Researcher: The target is the polymeric-immunoglobulin receptor: KSPIFGPEEVNSVEGNSVSITCYYPPTSVNRHTRKYWCRQGARGGCITLISSEGYVSSKYAGRANLTNFPENGTFVVNIAQLSQDDSGRYKCGLGINSRGLSFDVSLEVLEHHHHHH

The starting nanobody, numbered sequentially, is: QVQLVESGGGLVQAGGSLRLSCAASGYISSNYVMGWFRQAPGKEREGVAAMMWSRDFGLYADSVKGRFTISRDKGKNTVYLQMDSLKPEDTATYYCAAINLATGEPDEFQWGQGTQVTVSS

A model of the two together, with the target as the first chain:
């Protein structure tokens, strides 16, 4: 039941990159537990896009990675070449999606044209 | 990017208390985590306590849970570590640390210079 920390709201512009860092309590178990980044669906459920066990969704192939930094109690999801379709609600977390420690993240990716004014 | 300055370290007898302060300069957004790490001679740096700037809630290493309390004062741009029931094993240099959890590029912890805490028996 120990919480983790992540960014609540993340704003970016299409074409840019983002790094999402999630901080977890620095315990031995948490250092070694599966880390994941999943996207929440409209009807519930959170579909894994990338995990520390090596899974990478085809939507992320070639443009994302997940790196665990157990010495600091963090893991980082880097996502490049953002598009407006990446806008959505996500979770970063440990263990089974939505079951254990997780943090809800809202990502909004704006059109390049709108960002300029 | 923030600059961090720790204070409040010193020598204290076992069972005693100290309060560390970490003053931050620069803007601290809601996506920051601020916290405390420590390093004793011959040991690796370890996380002690952390909190999100936006939330009044701390996360702790098992070795300090129940004895240490992290808090912050947004008006003073400062995070604190209240250390009670100190033990000789708590002797270390304590570092304030900060990281922005959402950035355009991978970010690293920003560190203060450290403050020494020595607990004598």
């Amino acid at each position: 039941k120990s919480p983790i920390f992540g960014p609540e709201e993340v704003n970016s512009v299409e074409g840019n990159s983002v790094s999402i860092t999630c901080y977890y309590p620095p315990t031995s178990v948490n250092r070694h537990t599966r880390k994941y980044w999943c996207r929440q669906g409209a009807r519930g459920g959170c579909i894994t896009l990338i995990s520390s066990e090596g899974y990478v969704s085809s939507k992320y192939a070639g443009r994302a990675n997940l790196t665990n930094f157990p010495e600091n109690g963090t893991f980082v999801v880097n996502i490049a070449q953002l598009s407006q379709d990446d806008s959505g609600r996500y979770k970063c977390g440990l263990g089974i999606n939505s079951r254990g420690l997780s943090f809800d993240v809202s990502l909004e990716v704006l059109e390049h044209h709108h960002h300029h004014h | 990017q923030v600059q961090l300055v720790e204070s409040g370290g010193g020598l204290v007898q076992a069972g005693g208390s100290l309060r560390l302060s970490c003053a931050a300069s620069g803007y601290i957004s809601s996506n920051y985590v601020m916290g405390w790490f420590r390093q004793a001679p011959g040991k690796e740096r370890e996380g002690v306590a952390a909190m999100m700037w936006s939330r009044d809630f701390g996360l702790y290493a098992d070795s300090v849970k129940g004895r240490f309390t992290i808090s912050r004062d947004k008006g003073k741009n400062t995070v604190y570590l209240q250390m009670d029931s100190l033990k000789p094993e708590d002797t270390a240099t304590y570092y304030c640390a900060a990281i922005n959890l959402a950035t355009g590029e991978p970010d690293e912890f920003q560190w203060g210079q450290g403050t020494q805490v020595t607990v004598s028996s």

All structures and binding outcomes here are computed predictions, not measurements.

Does R55F/L101I strengthen or weaken the complex?

Modeller: It is predicted to weaken it greatly. In the parent sequence, CDR2's R55 forms a salt bridge with target E8, while CDR3's L101 packs against target F5, G6, P7 and T21. Phenylalanine cannot keep that bridge, but this design has no reliable pose, so neither mutation can be singled out.

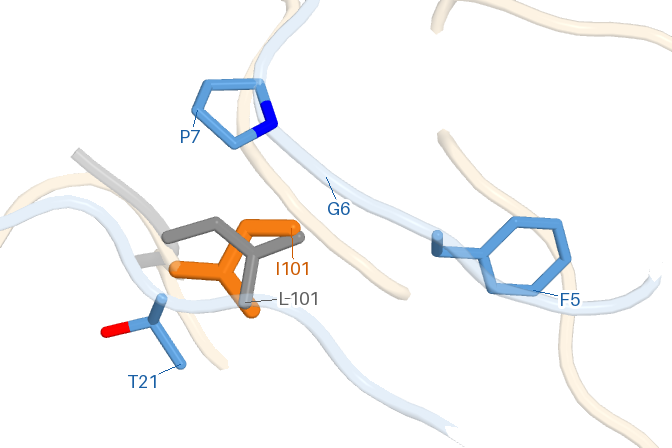
L101I beside target F5, G6, P7 and T21, with the old side chain gray, the new orange and target residues blue. Here and below, any dashes link polar atoms that lie close in one sampled model; the text follows the consensus of the predictions, so the two can differ.

Researcher: Does A50G/T103K strengthen the binder's hold?

Modeller: No, predicted binding gets weaker. Glycine removes the CDR2 methyl group resting on target Y23, and CDR3 position 103 loses its backbone hydrogen bond with target S19. Either could matter.

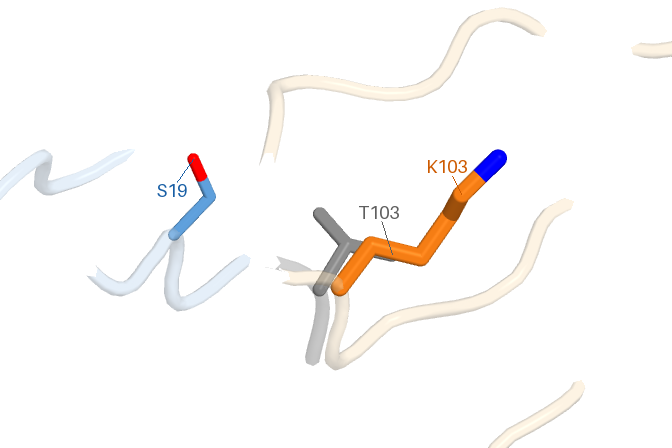
T103K beside target S19.

Researcher: How does G104P alter recognition?

Modeller: Predicted recognition improves, making this the parent sequence. Both residues only graze target S17, V18 and S19, but binder P106 now packs against S19, and binder R45 hydrogen-bonds to target N72. Proline may help by stiffening CDR3.

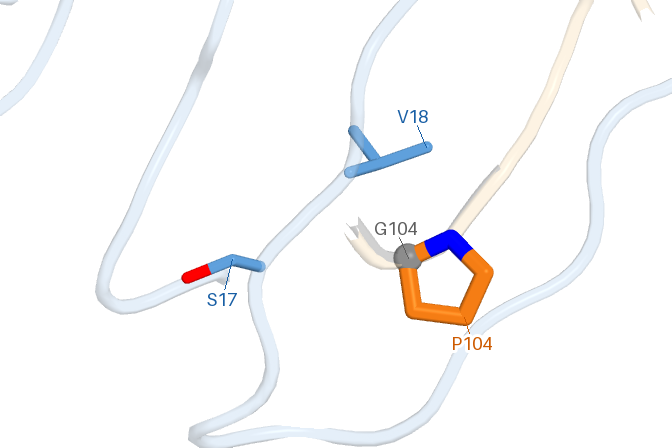
G104P beside target S17 and V18.

Researcher: Does V33A/I99H bind more or less avidly?

Modeller: More avidly, in the prediction, so both mutations carry forward. CDR1's smaller A33 keeps target F5 and adds Y23, while CDR3's H99 packs against target T21, which isoleucine only brushed. Framework G47 gains a backbone hydrogen bond with target E71, though binder F109 leaves target N72 and T74. Alanine may make room for histidine.

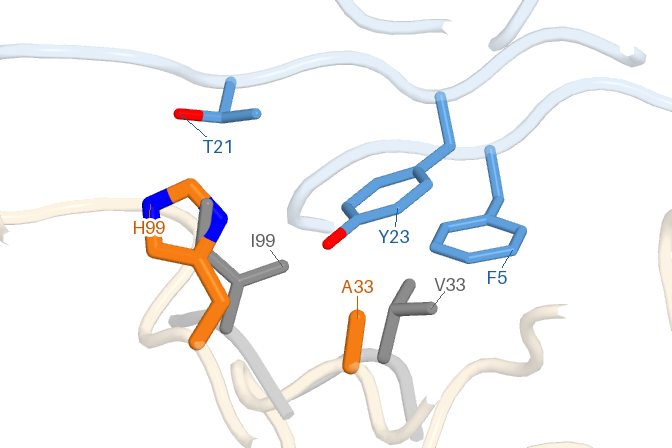
V33A/I99H beside target F5, T21 and Y23.

Researcher: True or false: L59F/P104L costs binding.

Modeller: True, much predicted binding is lost. CDR2's L59 lies against target P3, I4, F5 and Y23 through P25. The larger phenylalanine reaches P26 but gives up P3 and I4. L104 meets target N16 but lacks proline's rigidity, so both mutations are suspects.

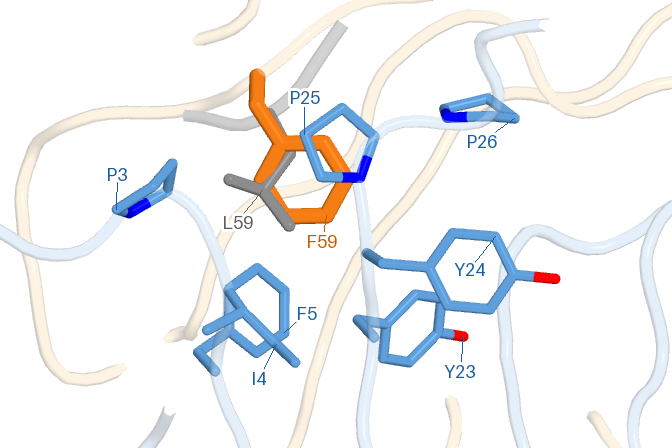
L59F beside target P3 to F5 and Y23 to P26.

Researcher: Does the binder attach better after A102M?

Modeller: No, it is expected to attach far less well. CDR3's A102 nestles against target P7 and V10, whereas methionine lies against E9. Binder N31 also loses its contacts with P7 and E9, suggesting that the long side chain disrupts a tight fit.

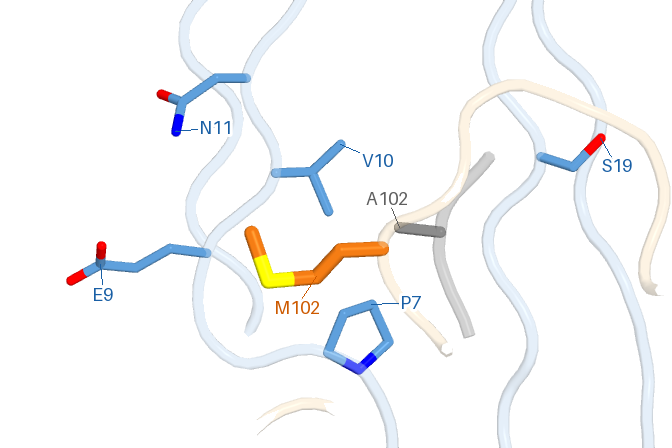
A102M beside target P7, E9 and V10.

Researcher: Does N31L/P104D strengthen or weaken the complex?

Modeller: It weakens the modelled complex sharply, leaving no trustworthy pose. CDR1's N31 packs on target P7 and hydrogen-bonds to E9's backbone, a bond leucine's side chain cannot make. Replacing P104 may also loosen CDR3.

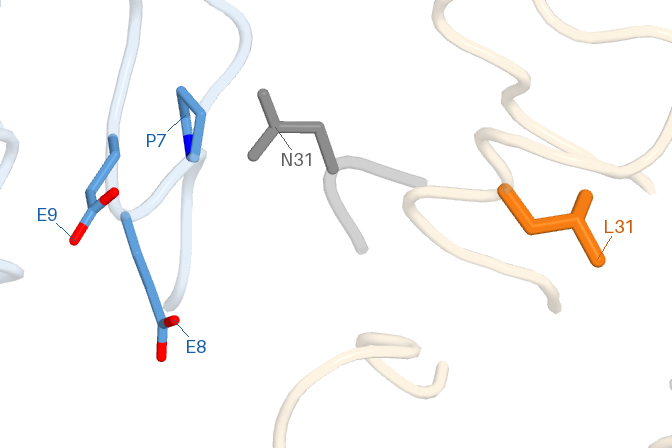
N31L laid onto the parent sequence's pose, beside target P7, E8 and E9.

Researcher: Does T103Y strengthen the hold?

Modeller: No, predicted binding gets much weaker. The backbone hydrogen bond to target S19 disappears, and tyrosine only skims V18 and S19. Its bulky ring probably keeps the two backbones from pairing.

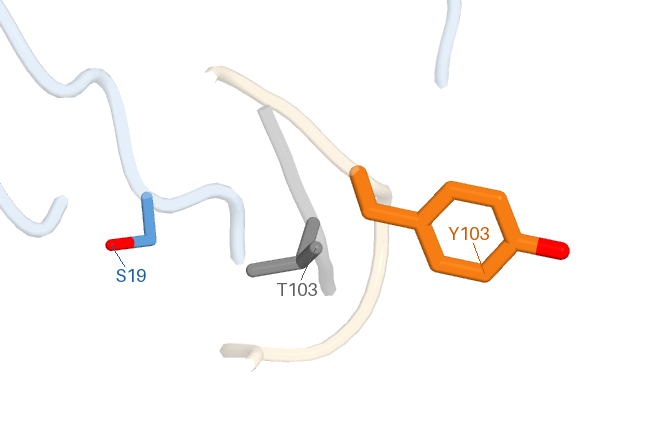
T103Y beside target S19.

Researcher: How does A50W/S54R alter recognition?

Modeller: Predicted recognition worsens greatly. In CDR2, W50 keeps alanine's contacts with target F5 and Y23 and adds P26 and N72. R54 forms a salt bridge with target E8, which serine hardly reached. These gains don't explain the result, though tryptophan may crowd the site.

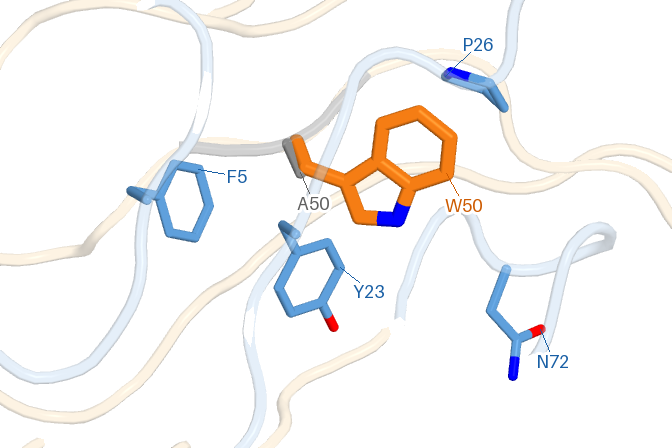
A50W beside target F5, Y23, P26 and N72.

Researcher: Does N31D bind more or less avidly?

Modeller: Far less avidly, by prediction. Aspartate loses asparagine's contacts with target P7 and E9, and binder M52 slips off target E8 and F103. Like leucine, it has no side-chain hydrogen-bond donor, and its charge probably suits the acidic E8 and E9 poorly.

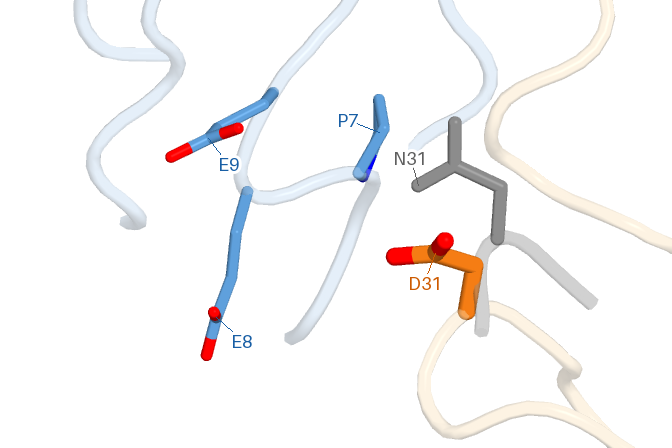
N31D beside target P7, E8 and E9.

Researcher: True or false: P106G/D107P costs binding.

Modeller: False; predicted binding improves, and this becomes the parent sequence. In CDR3, G106 gives up proline's packing against target S19, but P107 settles against target V76, where aspartate had no lasting contact. Binder H99 also gains target Y23. Shifting the proline may reshape the loop and present a nonpolar ring to valine.

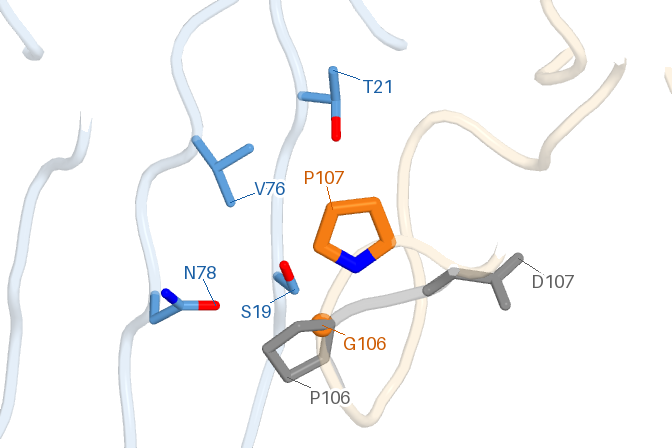
P106G/D107P beside target S19, T21, V76 and N78.

Researcher: Does the binder attach better after P104A/F109L?

Modeller: No, it is predicted to attach less well. Position 104 still just grazes target S17 and V18, as CDR3 position 109 does target Y23. Contacts explain little, so loop shape may be responsible.

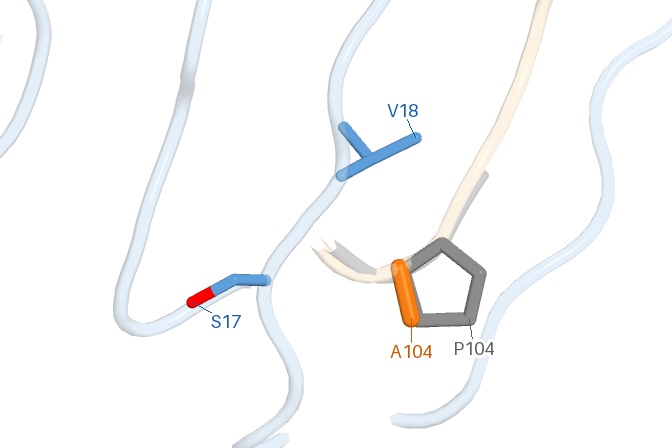
P104A beside target S17 and V18.

Researcher: Does R55N/L59T strengthen or weaken the complex?

Modeller: It weakens the predicted complex. Neutral N55 loses arginine's salt bridge with target E8 and its packing against target F103, although binder F57 picks up F103. The smaller, more polar T59 lets go of target I4 and Y23. Either loss could contribute.

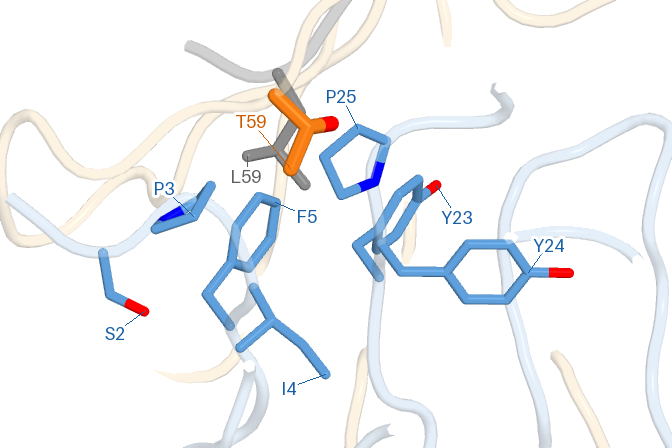
L59T beside target P3 to F5 and Y23 to P25.

Researcher: Does L101I/G106L strengthen the hold?

Modeller: No, modelled binding gets far weaker. I101 keeps leucine's contacts, including the backbone hydrogen bond with target T21, and L106, like glycine, only brushes target S19 and N78. However, binder N31 loses target P7 and E9. Isoleucine's branching near the backbone, or the loss of glycine's flexibility, may shift the fit.

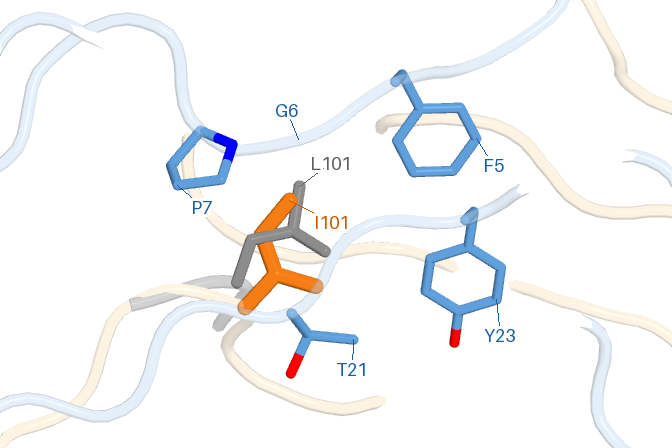
L101I beside target F5, G6, P7, T21 and Y23.

Researcher: How does H99L alter recognition?

Modeller: Predicted recognition worsens. Leucine still packs against target T21 and Y23 but cannot make histidine's hydrogen bond to Y23. That suggests nonpolar packing alone is worth less here.

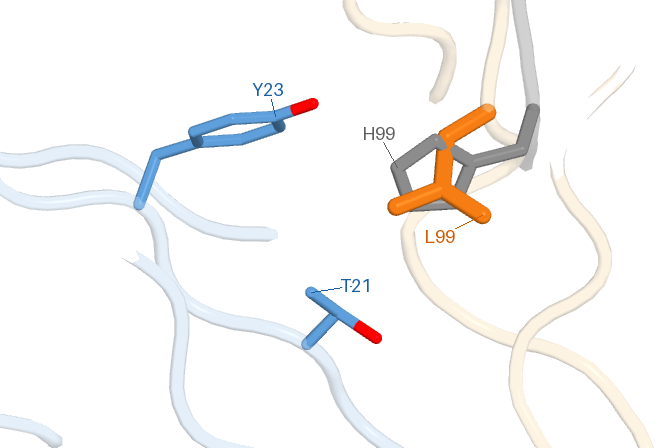
H99L beside target T21 and Y23.

Researcher: Does H99Y/L101I bind more or less avidly?

Modeller: Far less avidly, in a prediction with no dependable pose. Tyrosine may be too large for histidine's place against target T21 and Y23. Every design containing L101I fares badly, though that mutation never appears alone.

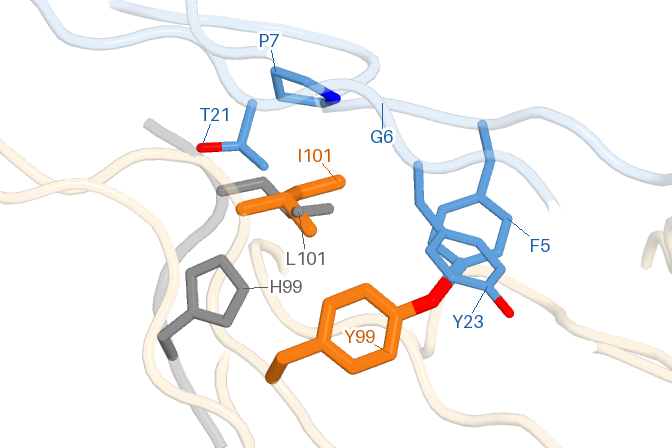
H99Y/L101I beside target F5, G6, P7, T21 and Y23.

Researcher: True or false: S54T/T103L costs binding.

Modeller: True, predicted binding drops. T54 loses serine's faint contact with target E8, while L103 keeps the backbone hydrogen bond with target S19. These small changes leave the cause unclear.

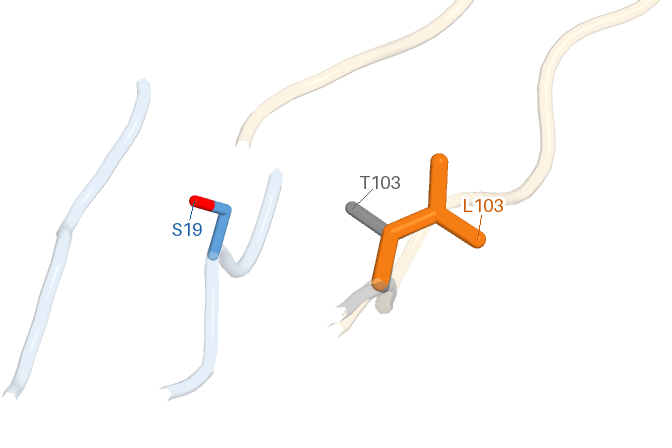
T103L beside target S19.

Researcher: Which design is best overall?

Modeller: The one carrying V33A/I99H/G104P/P106G/D107P. It has a confidently modelled interface and is predicted to bind far better than the start: QVQLVESGGGLVQAGGSLRLSCAASGYISSNYAMGWFRQAPGKEREGVAAMMWSRDFGLYADSVKGRFTISRDKGKNTVYLQMDSLKPEDTATYYCAAHNLATPEGPEFQWGQGTQVTVSS

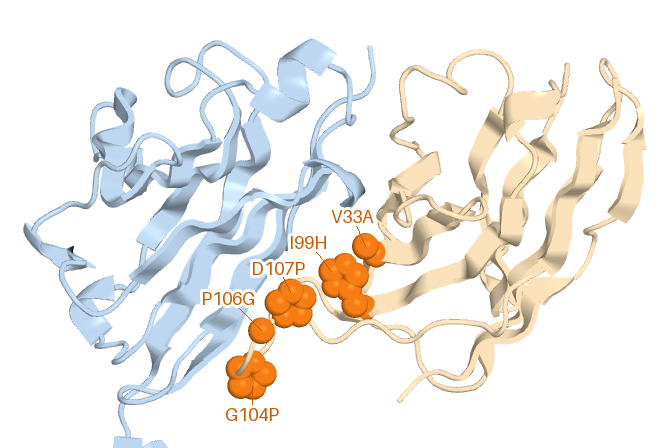
The final complex, with the target pale blue, the binder pale orange and side chains differing from the start as orange spheres.

Researcher: What does this target want from a binder?

Modeller: The predictions favor close nonpolar packing around target F5, P7 and Y23, with alanines at binder positions 33, 50 and 102 and leucines at 59 and 101. They also favor specific polar partners: N31 for the backbone of target E8 and E9, R55 for E8's charge and H99 for Y23.

In CDR3, they favor backbone pairing of L101 and T103 with target T21 and S19, proline at 104, and G106 with P107 beside target V76. Single mutations support N31, H99, A102, T103 and P104; the other preferences rest on paired mutations and contacts.

The predictions argue against a long side chain at 102, a bulky ring at 103, negative charge at 31, a purely nonpolar residue at 99 and, less certainly, tryptophan at 50 or isoleucine at 101.